Mutating a nanobody against an HPt domain

The surface this nanobody covers is mostly helical, with short stretches of loop, and it mixes hydrophobic side chains with acidic and polar ones. It belongs to an HPt domain-containing protein from a Gammaproteobacteria bacterium. All structures and binding effects here are computed estimates, untested by experiment.

Target sequence: MPDESDIQARLQALRTAYAEQLPDKLAEVARQWAGMQAQPWSPEQAAVLHRQLHTLAGSAPTFGFADIGRRARQAERLLKAWSNALHGPGEGEAAELNGHIQALCTGHGDLRA

Starting nanobody: QVQLQESGGGLVQAGGSLRLSCAASGSIPGIFVMGWYRQAPGKQRELVAHSFSNGIIVYADSVKGRFTISRDNAKNTVYLQMNSLKPEDTAVYYCNAYILLPGLELERYWGQGTQVTVSS

Modelled complex:
Amino acid sequence: MPDESDIQARLQALRTAYAEQLPDKLAEVARQWAGMQAQPWSPEQAAVLHRQLHTLAGSAPTFGFADIGRRARQAERLLKAWSNALHGPGEGEAAELNGHIQALCTGHGDLRA
Amino acid sequence: QVQLQESGGGLVQAGGSLRLSCAASGSIPGIFVMGWYRQAPGKQRELVAHSFSNGIIVYADSVKGRFTISRDNAKNTVYLQMNSLKPEDTAVYYCNAYILLPGLELERYWGQGTQVTVSS
């Protein structure tokens, strides 16, 4: 069995790798959502975004990004609420999801005076 | 058009300190992440530090406790204070930013790099 110090070193490496990749993961989410807004509603594209958000919601808290995880869960829940609709979100619903995805990417408005 | 401009590299004795700066210029609506990578000869580029806009800071284990990243959001500038420098810190240090453009386009930018050389 690996000893305690070896386990801790492996966990730290995973945390560092996650933090290094996280901005690219968020860029993929933003790109996916922006592409969806530029085209007619597509259940297939919604499923891609849902999977990306689901993965973030599950993984981010484990690696020290609890706020990102919580925000991803909120966005995932909004997207899921539309999955059974004949049409995509209305303008107000799309704006709400857009706000959550922008908050995931952060830095705009929240940290400036 | 976004540009990153680094400064502050140079030659320093082991145990010494350097402070790197990186300013982002252009039309910048928001910066999600600013940080530093480094690349030593014959090695892959590695993360040194990230400063997220929400205040989260991440350091590579090899620099934790010796390096401090800080950020001036009003100037779109990130700093890296490097203390207790060791010869193994010798590398080209690259500024890195993820900038949120209008339309939810989050894009990655790199500076030209600045040489840091730590002599024994």

Numbering runs sequentially along each chain, without an antibody scheme. Mutations are always in the binder, and each candidate is built from the best design so far and compared with it.

Where does a candidate with Ser53→Thr, Ile56→Asn and Glu105→Thr stand in predicted binding? Ahead, and all three mutations carry forward. In CDR2, Asn56 keeps isoleucine's contact with target Phe65 and adds a hydrogen bond to the neighbouring Gly64 backbone, which suits an amide. Thr53 gives up serine's bond to the target's Gly107 backbone, while binder position 105, in CDR3, makes no lasting contact either way. Elsewhere, binder Phe32 reaches target Ile68, and binder Arg108 loses its salt bridge to target Asp24. No single mutation can take the credit.

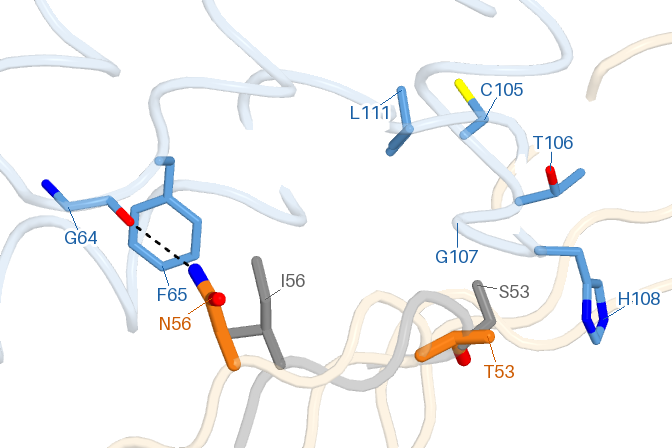
Ser53→Thr and Ile56→Asn near Gly64, Phe65 and Gly107, with old side chains gray, new ones orange and target residues blue. In every panel, a dashed line is a polar contact in that particular model; only those that persist from model to model count as bonds in the text.

If we make Phe32→Trp, Asn56→Leu and Val58→Thr, do we lose predicted affinity? Yes, a great deal, and the complex cannot be modelled reliably. Phe32, in CDR1, lies against target Pro23, Leu26, Ile68, Cys105 and Thr106, where tryptophan may be too bulky. Leu56 cannot make asparagine's hydrogen bond, and Thr58 brings a hydroxyl to where valine meets target Thr16 and Ala19.

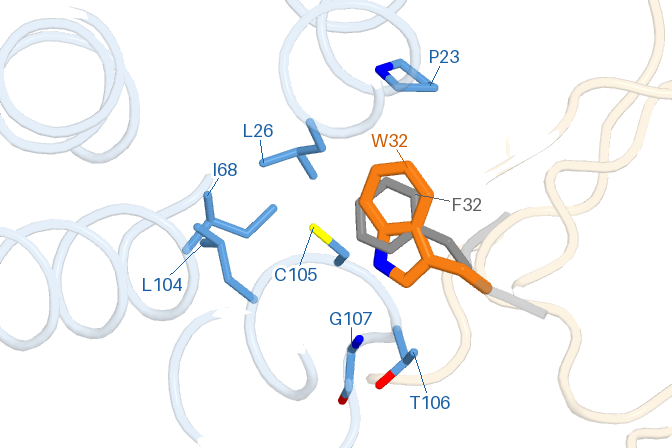
Phe32→Trp beside target Pro23, Leu26, Ile68 and Cys105.

How does Phe32→Glu alter modelled recognition of the target? It worsens sharply, leaving no trustworthy binding arrangement. The ring covers a largely nonpolar patch, and burying a carboxylate there is probably costly.

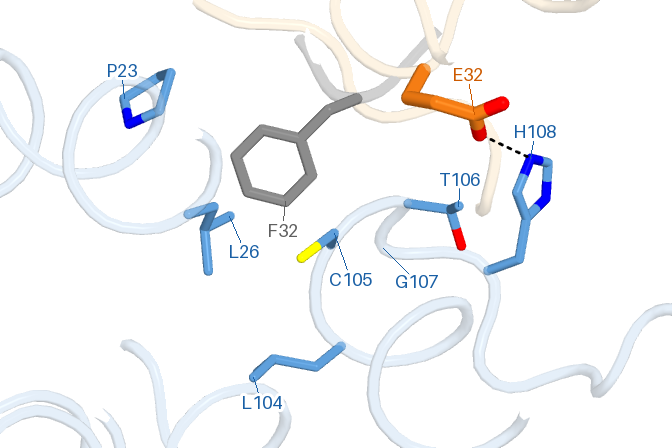
Phe32→Glu beside target Pro23, Leu26 and Cys105.

Up, down or flat: where does Leu106→Tyr send predicted binding? Far down. Like leucine, this CDR3 tyrosine rests against target Leu26, Ala27 and Cys105, and it even adds a hydrogen bond to the Cys105 backbone. The contacts do not explain the loss.

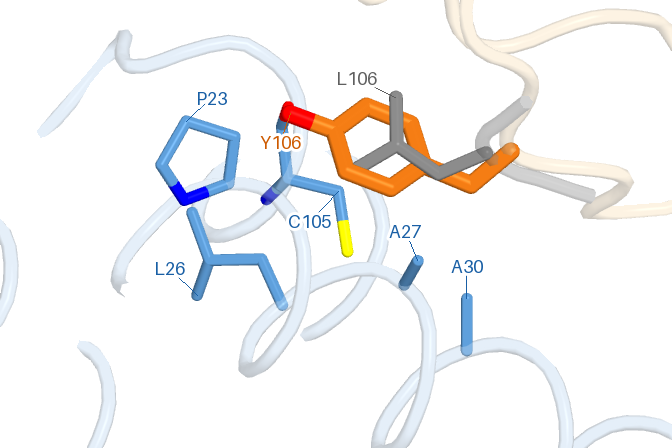
Leu106→Tyr beside target Leu26, Ala27 and Cys105.

Is predicted binding gained or reduced with Gly103→Val? Reduced. Either residue only grazes target Ala34, so contacts offer no explanation. CDR3 may need a backbone shape that glycine adopts more easily.

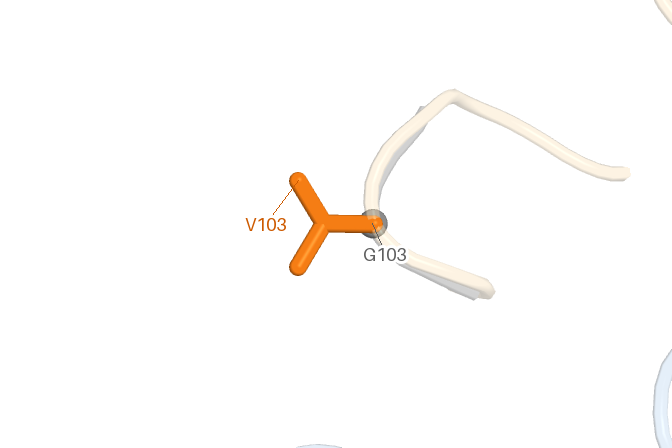
Gly103→Val, with no target residue close enough to be drawn.

Should Thr53→Ser, Leu104→Met and Leu106→Phe be expected to improve binding? No, the prediction is a loss. Ser53 bonds to the target's Thr106 backbone, and Phe106 retains leucine's partners. In CDR3, Met104 keeps target Ile101 and Gln102 while reaching Ala30, Trp33, Ala34 and Asn98. Binder Val58 loses target Ala19, but the broader contact overall leaves the decline unexplained.

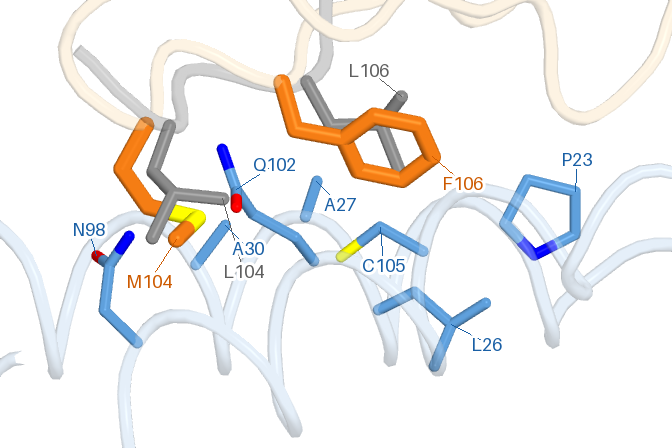
Leu104→Met and Leu106→Phe near target Leu26, Ala30, Gln102 and Cys105.

Where do Phe32→Trp, Tyr98→Thr and Leu104→Glu place the binder in predicted affinity? Far behind, with its position on the target uncertain. Tyr98, in CDR3, lies against target Pro23 and hydrogen-bonds to Asp24, a reach threonine probably lacks. Glu104 puts charge where leucine meets target Ile101, and the bulky Trp32 is again a suspect.

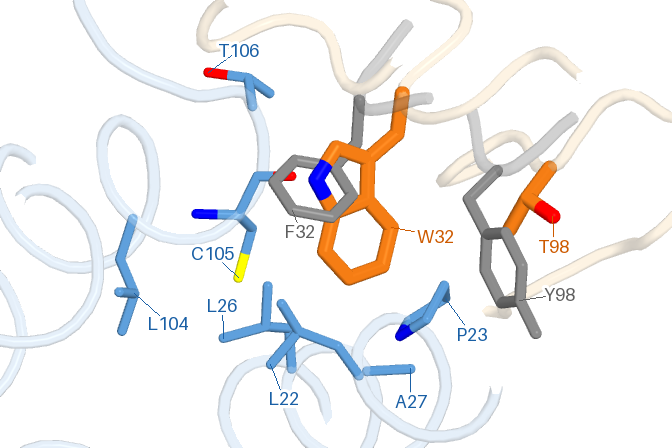
Phe32→Trp and Tyr98→Thr near target Pro23, Leu26 and Cys105.

Does Phe32→Asp cost predicted affinity? Yes, heavily, and no dependable complex emerges. Both acids have now fared badly as lone mutations, suggesting that the patch around target Leu26 and Cys105 disfavors negative charge, whatever the side chain's length.

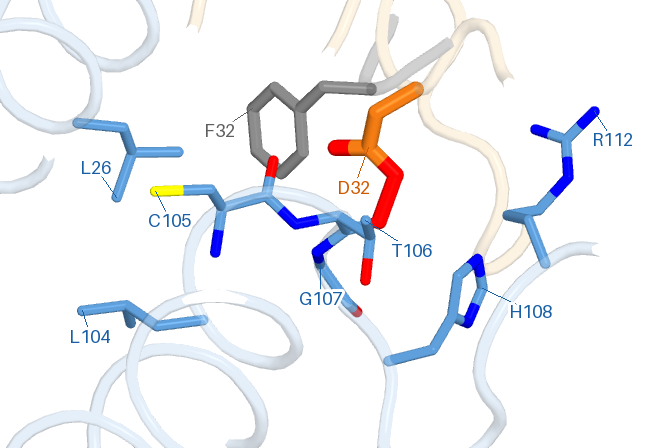
Phe32→Asp beside target Leu26, Cys105 and Thr106.

What do Val33→Ala, Tyr98→Asp and Leu104→Ile do to modelled recognition? It becomes much worse, without a credible docking position. Val33, in CDR1, and Tyr98 both touch target Pro23, and smaller residues could leave it uncovered. Asp98 might also repel target Asp24. The effect of the milder isoleucine swap cannot be separated out.

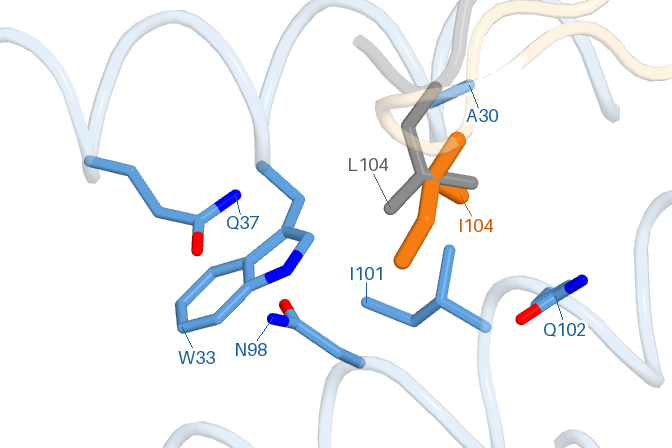
Leu104→Ile near target Trp33, Ile101 and Gln102.

Does computed binding go up, go down or stay flat with His50→Phe, Asn54→Val and Leu106→Asn? Down. In CDR2, Phe50 settles against target Ala19 and Glu20, which histidine only skims, and Val54 trades a hydrogen bond to target Asp67 for contact with Ile68 and Gly107. Asn106 keeps only target Ala27, and binder Leu104 loses target Ile101. The lost bond and thinner hydrophobic cover may outweigh the additions.

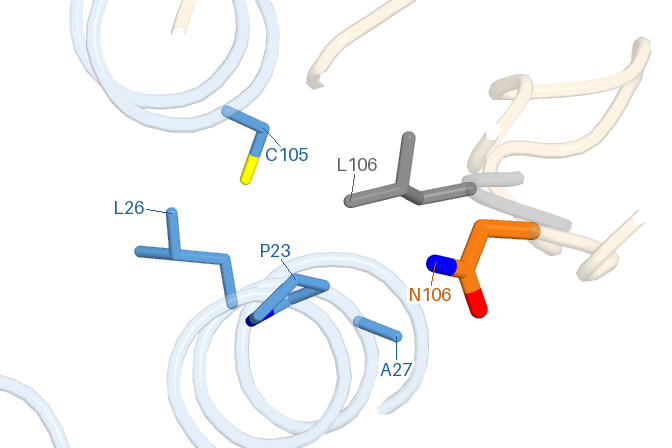
Leu106→Asn beside target Leu26, Ala27 and Cys105.

Do Asn54→Gln, Tyr98→Asn and Leu104→Trp raise or reduce predicted binding? They reduce it greatly. Positions 54 and 98 lose their hydrogen bonds to target Asp67 and Asp24, and Trp104 leaves target Ile101 for Ala30 and Ala34. The binder appears to shift, gaining contacts at target Gln12, Glu20 and Leu22 while its Val33 leaves target Pro23 and its Leu106 leaves target Leu26 and Cys105. The new contacts seem a poor exchange.

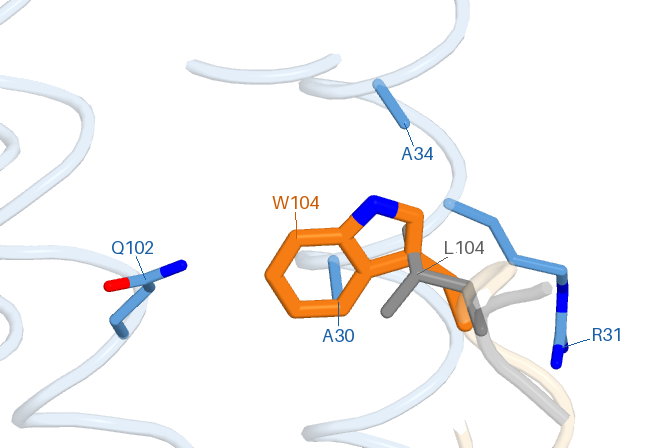
Leu104→Trp near target Ala30, Ala34 and Gln102, with the old binder laid onto the new pose.

Do Val33→Asn, Tyr98→Lys and Leu100→Phe count as a predicted gain in binding? No, they bring a large loss and no convincing complex. Lysine could in principle pair with target Asp24, but it and Asn33 replace nonpolar surfaces that meet target Pro23. Phe100, in CDR3, may also crowd leucine's place against target Gln102, Cys105 and Thr106.

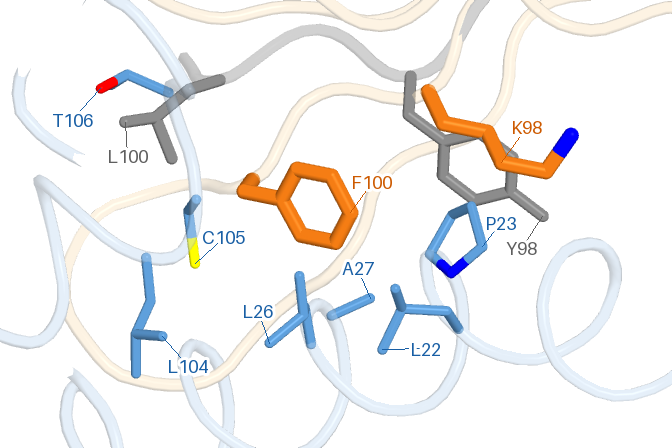
Leu100→Phe and Tyr98→Lys near target Pro23, Cys105 and Thr106, with the variant laid onto the earlier design's pose.

Where does Phe32→Leu stand against the best design so far? Far ahead in predicted binding, and it carries forward. Leucine keeps target Pro23, Leu26 and Cys105 but releases Ile68 and Thr106, while binder Phe52 gains target Leu22. Given the results with acids and in the Trp32 candidates, this site seems to prefer a hydrophobic side chain of moderate size, which may let the binder seat better.

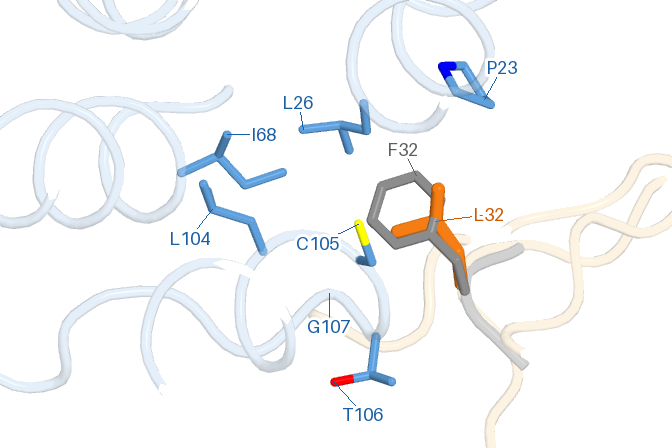
Phe32→Leu beside target Pro23, Leu26, Ile68 and Cys105.

If we make Val33→Phe, is predicted affinity lost? Yes, by a wide margin, and the binder finds no reliable placement. Valine already touches target Pro23, so there is probably too little room for a ring.

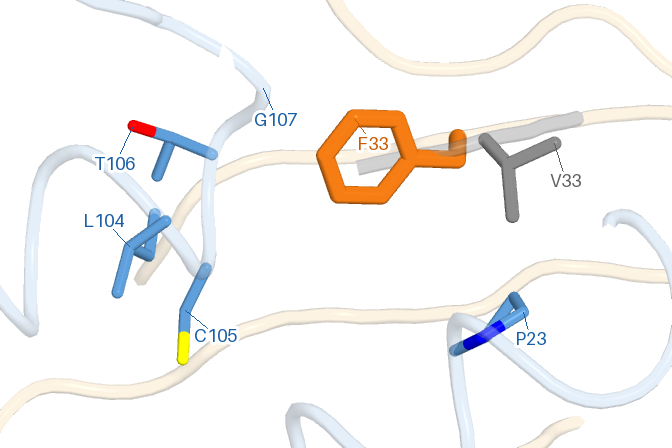
Val33→Phe near target Pro23 and Cys105, with the variant laid onto the earlier design's pose.

How does Leu100→Gln change predicted recognition? It weakens greatly. Glutamine stays against target Gln102 and Thr106 and bonds to the Gln102 backbone, but loses Cys105. Binder Leu104 gains target Asn98, while framework Tyr37 loses its hydrogen bond to target Glu20 and binder Phe52 leaves target Leu22. Leucine's nonpolar fit appears to be worth more than the new bond.

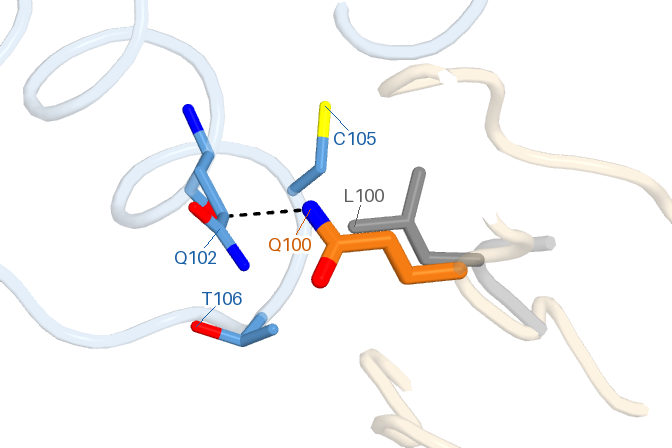
Leu100→Gln beside target Gln102, Cys105 and Thr106.

Is expected binding up, down or flat after Val33→Ala, Thr53→Ser and Leu106→Phe? Steeply down, with the complex left in doubt. Ser53 and Phe106 appeared earlier in a milder loss, which casts suspicion on alanine's reduced cover of target Pro23. The other residues differ too, however, so this is no clean test.

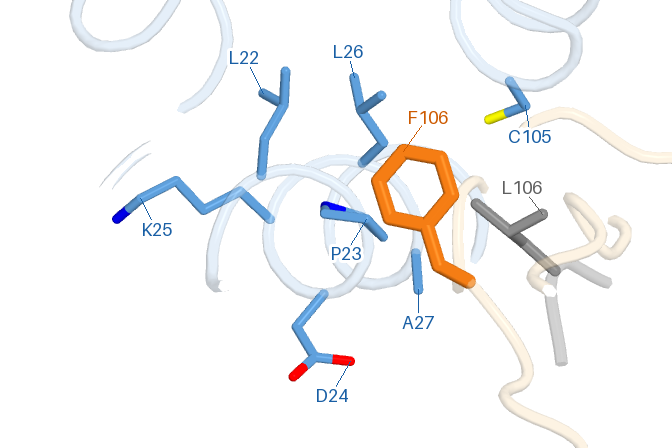
Leu106→Phe near target Leu26, Ala27 and Cys105, with the variant laid onto the earlier design's pose.

Is modelled binding gained or reduced with Tyr59→Trp, Gly103→Thr and Leu106→Val? Much reduced. Position 59, in CDR2, and position 103 stay at the fringe, brushing target Thr16 and Ala34 respectively. Valine, apparently too short, keeps target Ala27 but misses Leu26 and Cys105. Binder His50 gains target Pro23, but the hydrogen bonds to target Glu20 and Asp67 vanish, as does binder Leu100's contact with target Gln102.

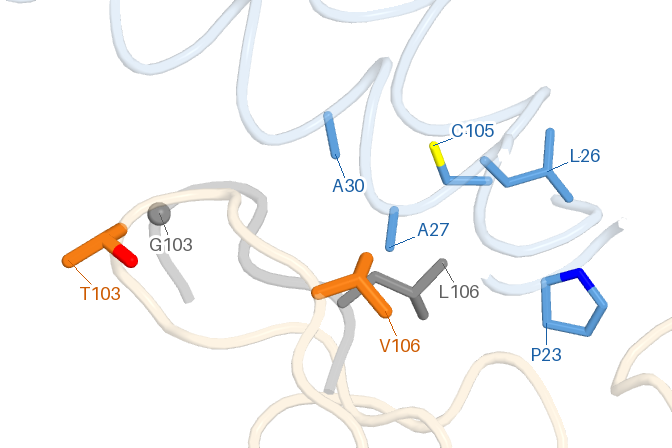
Leu106→Val and Gly103→Thr, shown with target Leu26, Ala27, Ala30 and Cys105.

Should we expect stronger binding from Phe52→Val, Asn56→Phe and Leu104→Phe? No, it is predicted to be far weaker, with no well-defined complex. Valine probably cannot span target Ala19, Leu22, Pro23 and Phe65 as the CDR2 ring does. Phe56 forfeits the bond to target Gly64, and Phe104 may fit poorly among target Trp33, Ile101 and Gln102.

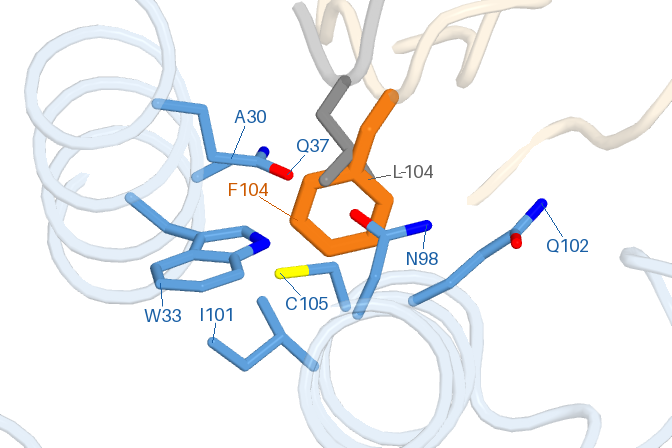
Leu104→Phe near target Trp33, Ile101 and Gln102.

The best design overall combines Phe32→Leu, Ser53→Thr, Ile56→Asn and Glu105→Thr. Its interface is modelled with confidence, and it is predicted to bind far better than the starting nanobody.

Final sequence: QVQLQESGGGLVQAGGSLRLSCAASGSIPGILVMGWYRQAPGKQRELVAHSFTNGNIVYADSVKGRFTISRDNAKNTVYLQMNSLKPEDTAVYYCNAYILLPGLTLERYWGQGTQVTVSS

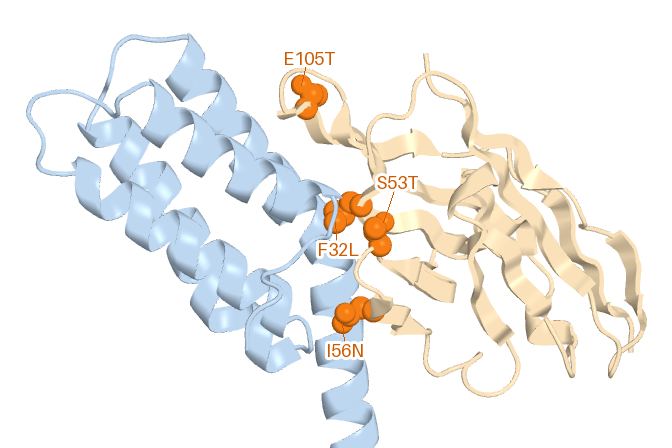
The whole final complex, with the target pale blue, the binder pale orange and side chains that differ from the start as orange spheres.

The predictions favor closely fitted hydrophobic cover over target Pro23, Leu26 and Cys105. On the binder, that means leucine at positions 32, 100 and 106 and valine at 33, each supported by a single-mutation comparison. Binder Phe52 and Leu104 extend the cover toward target Phe65 and Ile101, though they were changed only in combinations.

Around this centre, the favored design pairs binder Tyr37 with target Glu20, Tyr98 with Asp24, Asn54 with Asp67, and Asn56 with the Gly64 backbone, and it keeps the binder's flexible Gly103. The predictions argue against acids at binder position 32, aromatic rings at 32, 33 and 106, and trading a snug leucine for an extra hydrogen bond. On this surface, fit appears to matter more than touching as many residues as possible.